# Reshaping a minibinder against a Parcubacteria four-helix bundle protein

Target sequence: MNQFSKHVQKSYDLEERTAKFAERLMGLVKDVEHNDVNYIISKQLLRSGISMGANYCEANAASLGRDFRNKIYLCKKETNETKFHLRMIAKDSPALEDQLRVLWQEAHELPLIFQKIATTIDAKKQKSSVGD

Starting binder sequence: MNDEAKKILKEAKEASADFKAAHKAGDKKKTLKSYKKISEKMSELPDASDDPDEAFRIIEEIQDKL

Modelled complex:
């Protein structure tokens, strides 16, 4: 039957992965201690994490070209920003270590995947000198 | 690295130092101000850089020191 094993690593489920990531972010934010600093960081964390998934879904729906590359670049930026916000939450939230570890690992891996996609598009962005 | 990106990076590092001092001092207003500055500069650096992938790696290094 087939060779699911080698390719399951990823790309196939990025929409589902980003949706699950956003769900886990919402769960984390419910559990964070409510103080002025954490409130601001949690809002930024949710905004960046949700925007990352939305930008990927838009890229995935794009037919072609420049809009796809721009959305993937935005996914990279949002995921790297999410990673920053997670680190800031972690500074004062030792009780959430398990949730933070899962989220941080996913936030670490996602930009690597988006970087590969963006690099592929950047190579084609050269479009032969006369790409008409 | 171009001059604009170097300036943004310098500002991010200065804001990171401000954040660490403010957070240690318990100064919530300065902590939030510096946090927002770091976030702003982290967003600007890849756009200003000739090599956005290098910018993302540098940003991770800044994060690791916070």
């Amino acid at each position: 039957m087939n060779q699911f094993s080698k390719h399951v690593q990823k790309s196939y489920d990025l929409e589902e992965r980003t949706a699950k990531f956003a769900e886990r972010l919402m769960g984390l934010v419910k559990d964070v201690e409510h103080n002025d600093v954490n409130y601001i960081i949690s809002k930024q964390l949710l905004r960046s994490g949700i925007s990352m998934g939305a930008n990927y879904c838009e890229a995935n729906a794009a037919s072609l070209g420049r809009d796809f590359r721009n959305k993937i670049y935005l996914c990279k930026k949002e995921t790297n920003e999410t990673k920053f916000h997670l680190r800031m939450i972690a500074k004062d939230s030792p009780a959430l270590e398990d949730q933070l570890r899962v989220l941080w690992q996913e936030a670490h891996e996602l930009p690597l995947i988006f970087q590969k996609i963006a690099t592929t598009i950047d190579a084609k962005k050269q479009k032969s000198s006369v790409g008409d | 690295m171009n001059d604009e990106a170097k300036k943004i990076l310098k500002e991010a590092k200065e804001a990171s130092a401000d954040f660490k001092a403010a957070h240690k001092a318990g100064d919530k207003k300065k902590t939030l101000k510096s946090y927002k500055k770091i976030s702003e500069k982290m967003s600007e650096l890849p756009d200003a850089s000739d090599d956005p992938d290098e910018a993302f790696r540098i940003i991770e290094e800044i994060q690791d020191k916070l």

The target, a four-helix bundle protein from the Parcubacteria group, offers a helical surface on which Phe84 and Met88 form a hydrophobic patch. Nearby lie its Tyr73 and its positively charged Lys76, Lys77, Lys83, Arg87 and Lys91. The binder covers this site with three helices.

None of these binders has been made or assayed, so all structures and outcomes are predictions. Each step alters the template, meaning the best design so far. From here on, target residues are labelled as such, and all others belong to the binder.

## The margins of the interface

Step 1, Ile59Ser/Asp64Glu in helix 3, ranks higher than the starting design. Neither isoleucine nor serine at position 59 keeps a steady hold on the target. Asp64 forms a salt bridge with target Arg87, which the longer glutamate only grazes, while Pro46 gains packing against target Lys77. These contacts do not clearly explain the gain, and neither substitution can be credited alone. Both enter the template.

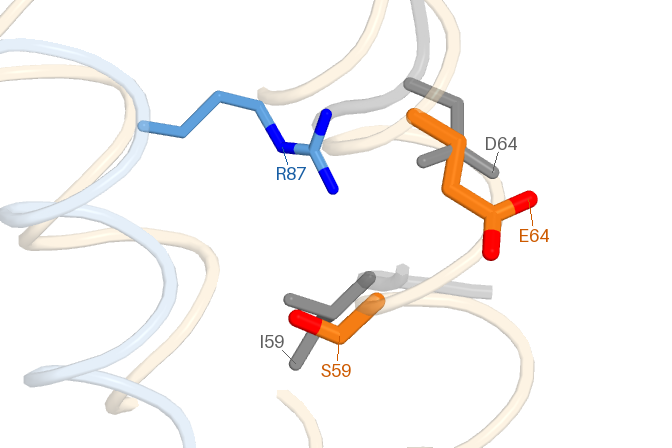
Asp64Glu and Ile59Ser with target Arg87, showing old side chains in gray, new ones in orange and target residues in blue. Dashes in these pictures mark polar contacts in a single prediction; the text follows the consensus of the predictions, so the two can differ.

In step 2, Lys36His in helix 2 scores above the template and is also kept. Both side chains merely brush target Ile40, so the contacts leave the improvement unexplained.

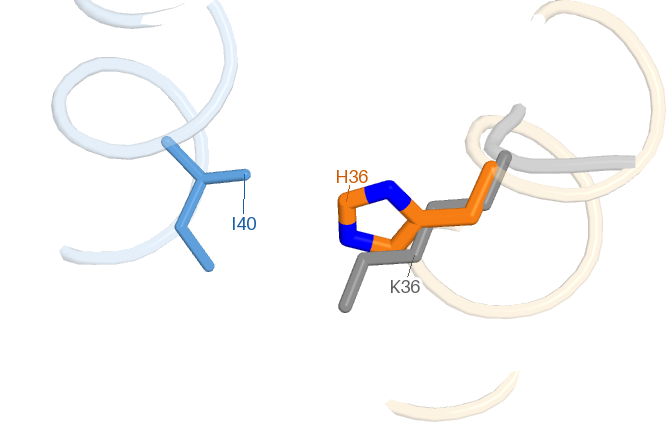
Lys36His beside target Ile40.

## The aromatic sites at target Phe84 and Tyr73

Step 3, Tyr35Pro/Ser43Asn/Gln63Val, ranks far lower. From helix 2, Tyr35 lies against target Ile41, Gln44, Phe84, His85 and Met88 and hydrogen-bonds to that histidine. Proline reaches only target Phe84 and Met88 and may distort the helix. Asn43 keeps a hydrogen bond to target Glu81, but Val63 in helix 3 loses those of glutamine. Any of these changes could contribute.

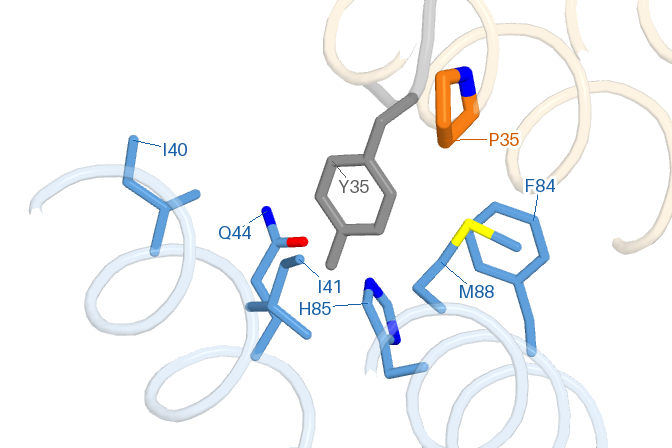
Tyr35Pro among target Ile41, Gln44, Phe84, His85 and Met88.

Pro52Lys, in step 4, is predicted to diminish binding greatly. Near the start of helix 3, Pro52 rests on target Tyr73, whereas the lysine finds no lasting partner in this design. Losing that packing may account for the drop.

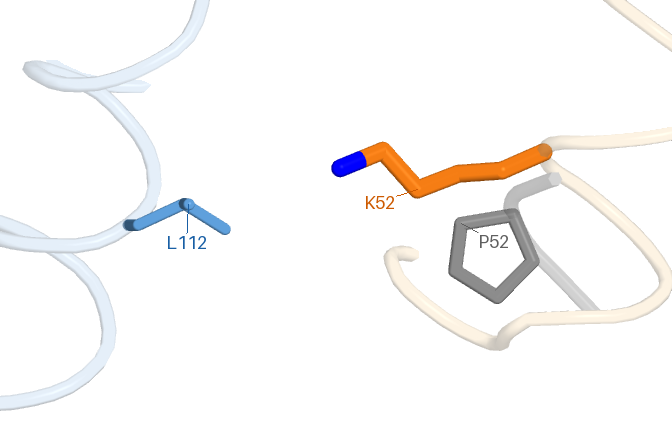
Pro52Lys with target Leu112, the old binder superposed on the new pose.

Step 5 introduces Phe19Leu/Asp47Leu and scores far below the template. In helix 1, Phe19 touches target Met88 and Lys91, while leucine reaches only the methionine. In helix 2, Asp47 hydrogen-bonds to target Tyr73 and pairs with the charge of target Lys77, and leucine does neither. The polar losses look costly, though the two effects cannot be separated.

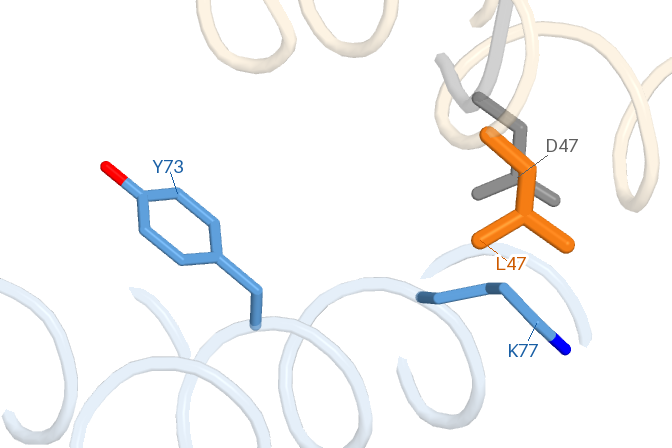
Asp47Leu near target Tyr73 and Lys77.

With Tyr35Glu/Leu66Phe, step 6 ranks much lower, and the binder adopts a different pose. Glu35 still meets target Phe84 and His85, but gives up much of the ring's packing and brings a negative charge near target Glu81, which probably repels it. At the C-terminus, Phe66 keeps target Phe84 but loses leucine's contacts with target Met88 and Lys91.

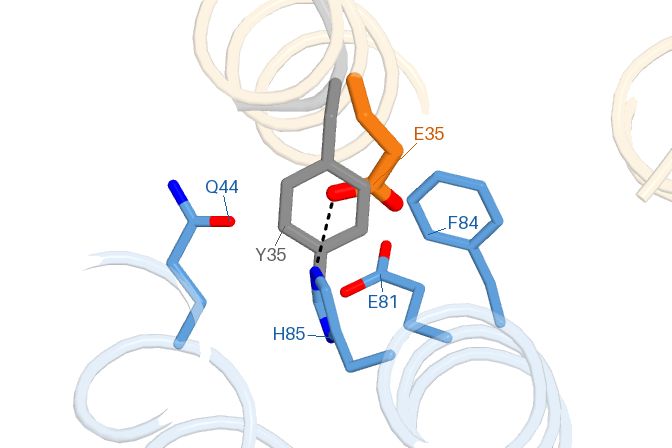
Tyr35Glu with target Gln44, Glu81, Phe84 and His85, the old binder overlaid on the new pose.

## Along the target's basic residues

Step 7, Asp47Ala/Gln63Leu, scores far below the template. The binder cannot be placed reliably, so only the old contacts offer clues. Alanine cannot replace the salt bridge from Asp47 to target Lys77. Gln63 both packs against and hydrogen-bonds with target Phe84 and Arg87, a mixed role that a nonpolar leucine may fill poorly.

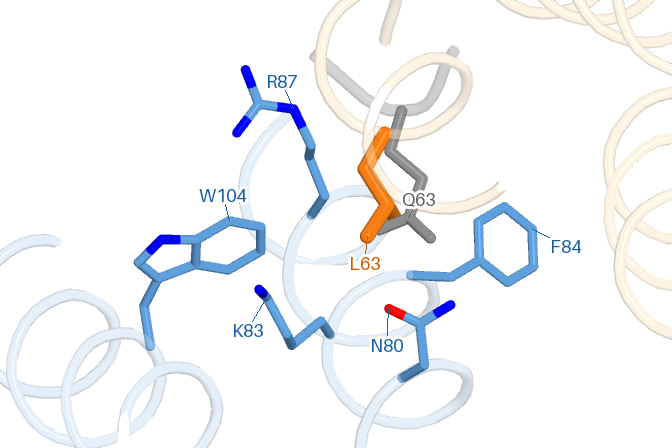
Gln63Leu amid target Asn80, Lys83, Phe84, Arg87 and Trp104.

In step 8, Pro46Arg/Glu60Ala is predicted to diminish binding sharply, and the pose is uncertain. In the template, Pro46 of helix 2 sits against target Tyr73 and Lys77, and Glu60 of helix 3 forms a salt bridge with target Lys83. Adding a positive charge while removing a negative one plausibly makes a poor match for this lysine-rich surface.

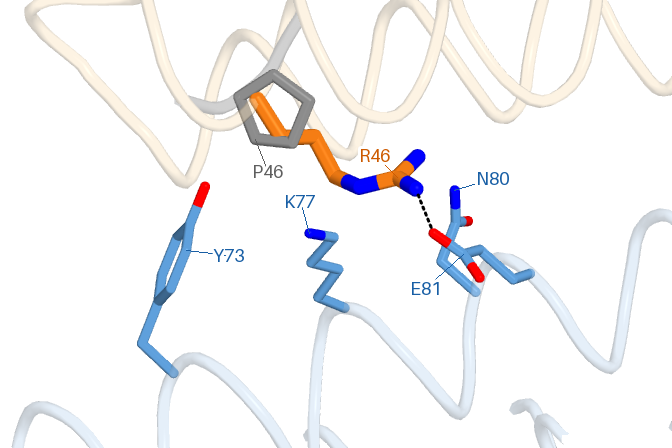
Pro46Arg with target Tyr73, Lys77, Asn80 and Glu81.

Ser43Pro/Pro52Ala/Gln63Glu ranks far lower in step 9, again without a dependable pose. Ser43 hydrogen-bonds to target Lys77 and Glu81, whereas proline lacks both its hydroxyl and its backbone NH. Ala52 offers less surface to target Tyr73, and Glu63 lacks glutamine's side-chain hydrogen-bond donor. Which change matters most is unresolved.

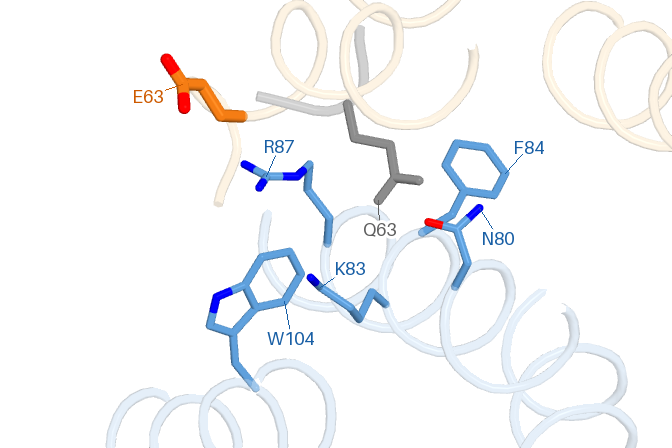
Gln63Glu near target Asn80, Phe84 and Arg87, the variant superposed on the earlier design's pose.

## The C-terminus and helix 3

Step 10, Leu66Val, scores below the template. The terminal leucine touches target Phe84 and Met88 and makes a backbone hydrogen bond to target Lys91. Valine preserves the latter two contacts but seems too short to reach the phenylalanine. Nearby, Gln63 lets go of target Arg87 and gains a hydrogen bond to the backbone of target Asn80.

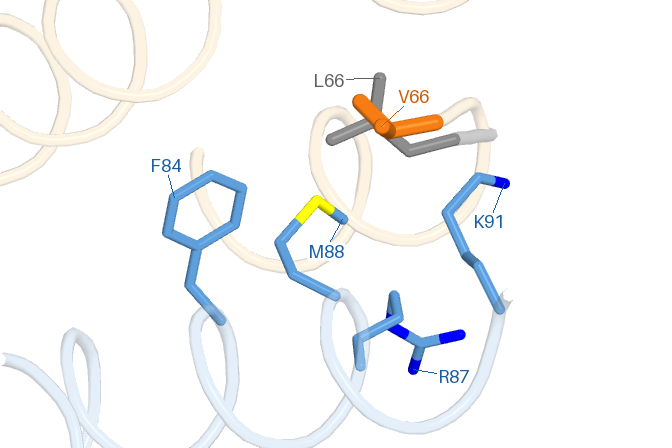
Leu66Val facing target Phe84, Arg87, Met88 and Lys91.

Leu66Tyr, in step 11, ranks far lower. No trustworthy pose emerges to show what becomes of leucine's contacts. Taken with valine, the result suggests that the patch at target Phe84 and Met88 suits leucine's reach and shape better than a shorter branch or a bulky ring.

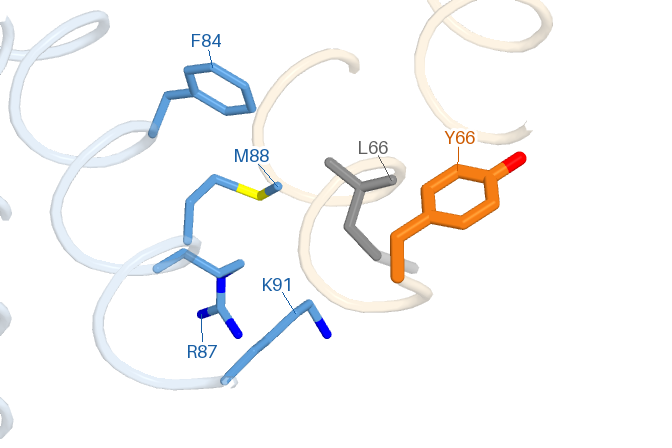
Leu66Tyr with target Phe84, Arg87, Met88 and Lys91.

Step 12 combines Asp47Val/Glu60Gln/Gln63Asp and is predicted to diminish binding greatly, leaving the binder's placement in doubt. It neutralizes the acids that pair with target Lys77 and Lys83. The new acid at position 63 does not compensate, perhaps because aspartate is shorter than glutamine and has no amide to donate a hydrogen bond.

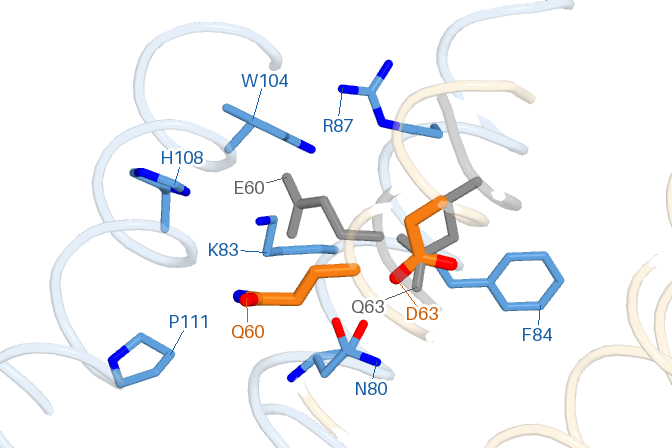
Gln63Asp and Glu60Gln near target Asn80, Lys83, Phe84, Arg87 and Trp104.

In step 13, Asp47Asn/Leu66Phe scores far below the template, with no reliable pose. Asparagine keeps aspartate's shape but not the charge that attracts target Lys77, and phenylalanine again puts a ring where leucine meets the hydrophobic patch. Either or both could be responsible.

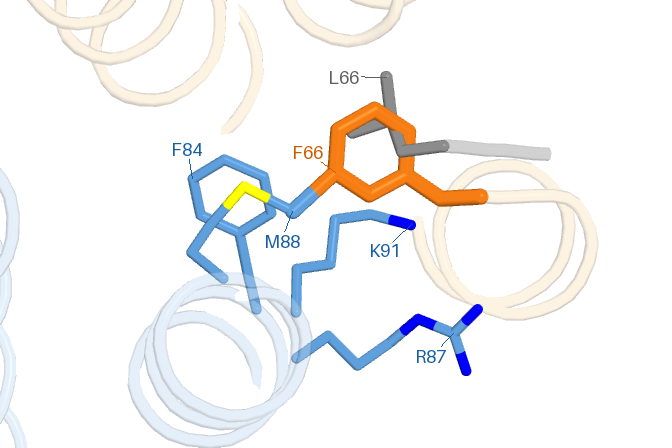
Leu66Phe beside target Phe84, Arg87, Met88 and Lys91.

Glu60Leu alone ranks much lower in step 14. The new contacts are uncertain, but leucine cannot form glutamate's salt bridge with target Lys83. Because nothing else changes, this is the most direct evidence that an acid suits position 60. The template remains the design from step 2.

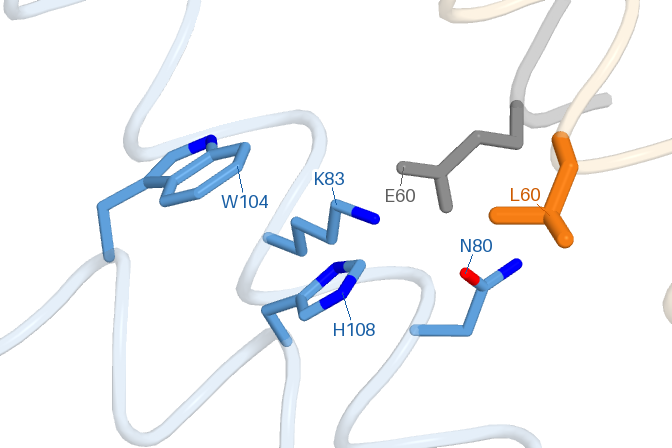
Glu60Leu with target Asn80, Lys83, Trp104 and His108.

## The two ends of the site

Step 15, Thr31Ile/Pro46Leu/Pro52Lys, is predicted to boost binding and becomes the template. In helix 2, Ile31 lightly touches target Val37, where threonine has no steady contact. Leu46 keeps proline's packing on target Lys77 and exchanges packing on target Tyr73 for a backbone hydrogen bond. Lys52 lies against that tyrosine, as Pro52 does.

Elsewhere, Ser59 and Gln63 gain hydrogen bonds to target Asn80, Ser43 shifts its side-chain bond from target Glu81 to target Lys77, and Asp53 loses its salt bridge with target Lys76. No single substitution can claim the gain. Since Pro52Lys alone scores far below the template in step 4, its effect appears to depend on the accompanying changes.

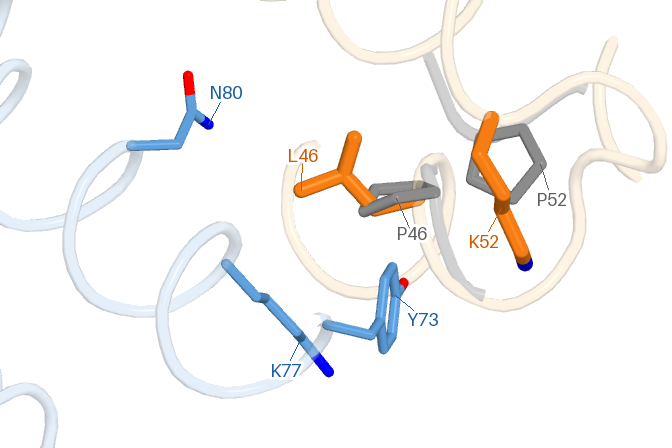
Pro46Leu and Pro52Lys around target Tyr73, Lys77 and Asn80.

Step 16, Phe19Met/Glu60Ala, ranks lower than the new template. Like leucine in step 5, Met19 retains target Met88 but misses target Lys91, and Ala60 forfeits the salt bridge with target Lys83. His23 also loses its hydrogen bond to target Asp92, and Gln63 its packing on target Arg87. The decline may reflect several of these losses.

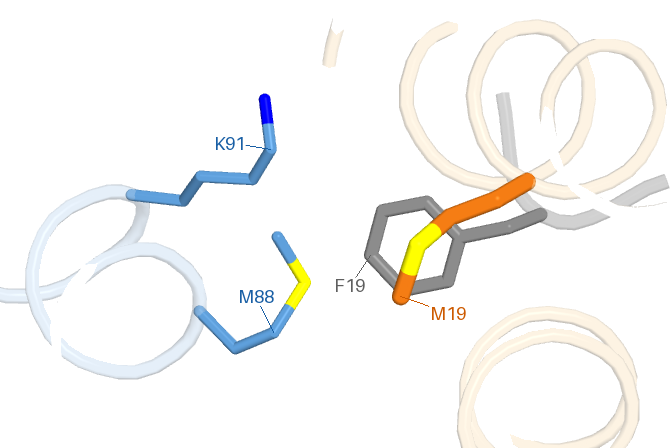
Phe19Met next to target Met88 and Lys91.

## The whole interface

The best design comes from step 15. It carries Thr31Ile/Lys36His/Pro46Leu/Pro52Lys/Ile59Ser/Asp64Glu, ranks far higher than the starting binder and has a confidently predicted interface.

Its sequence: MNDEAKKILKEAKEASADFKAAHKAGDKKKILKSYHKISEKMSELLDASDDKDEAFRISEEIQEKL

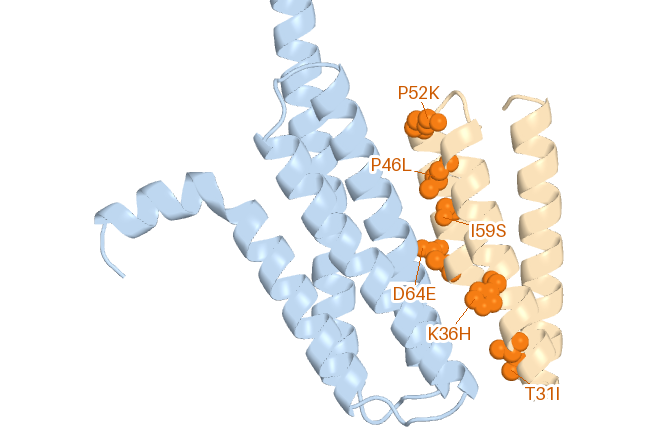
The final complex, with the target in pale blue, the binder in pale orange and side chains that differ from the start as orange spheres.

The predictions favor a binder that covers target Phe84 and Met88 with well-fitted hydrophobic side chains. Leu66 has the clearest support, while Tyr35 and Phe19 appear to benefit from their aromatic rings, although they are only changed in combinations. Ile38 and Met42 add packing on this patch, and Phe56 packs around target Tyr73, but none of the three is varied.

Around that core, the predictions favor acids at positions 47 and 60, facing target Lys77 and Lys83, and a glutamine at 63 that can both pack and hydrogen-bond. Of these, only position 60 is tested alone. Near target Tyr73, Leu46 and Lys52 are favored as a set with Ile31.

The predictions argue against neutralizing those acids, placing a negative charge at position 35 near target Glu81, putting proline at helical positions 35 or 43, and replacing Leu66 with a shorter or aromatic side chain.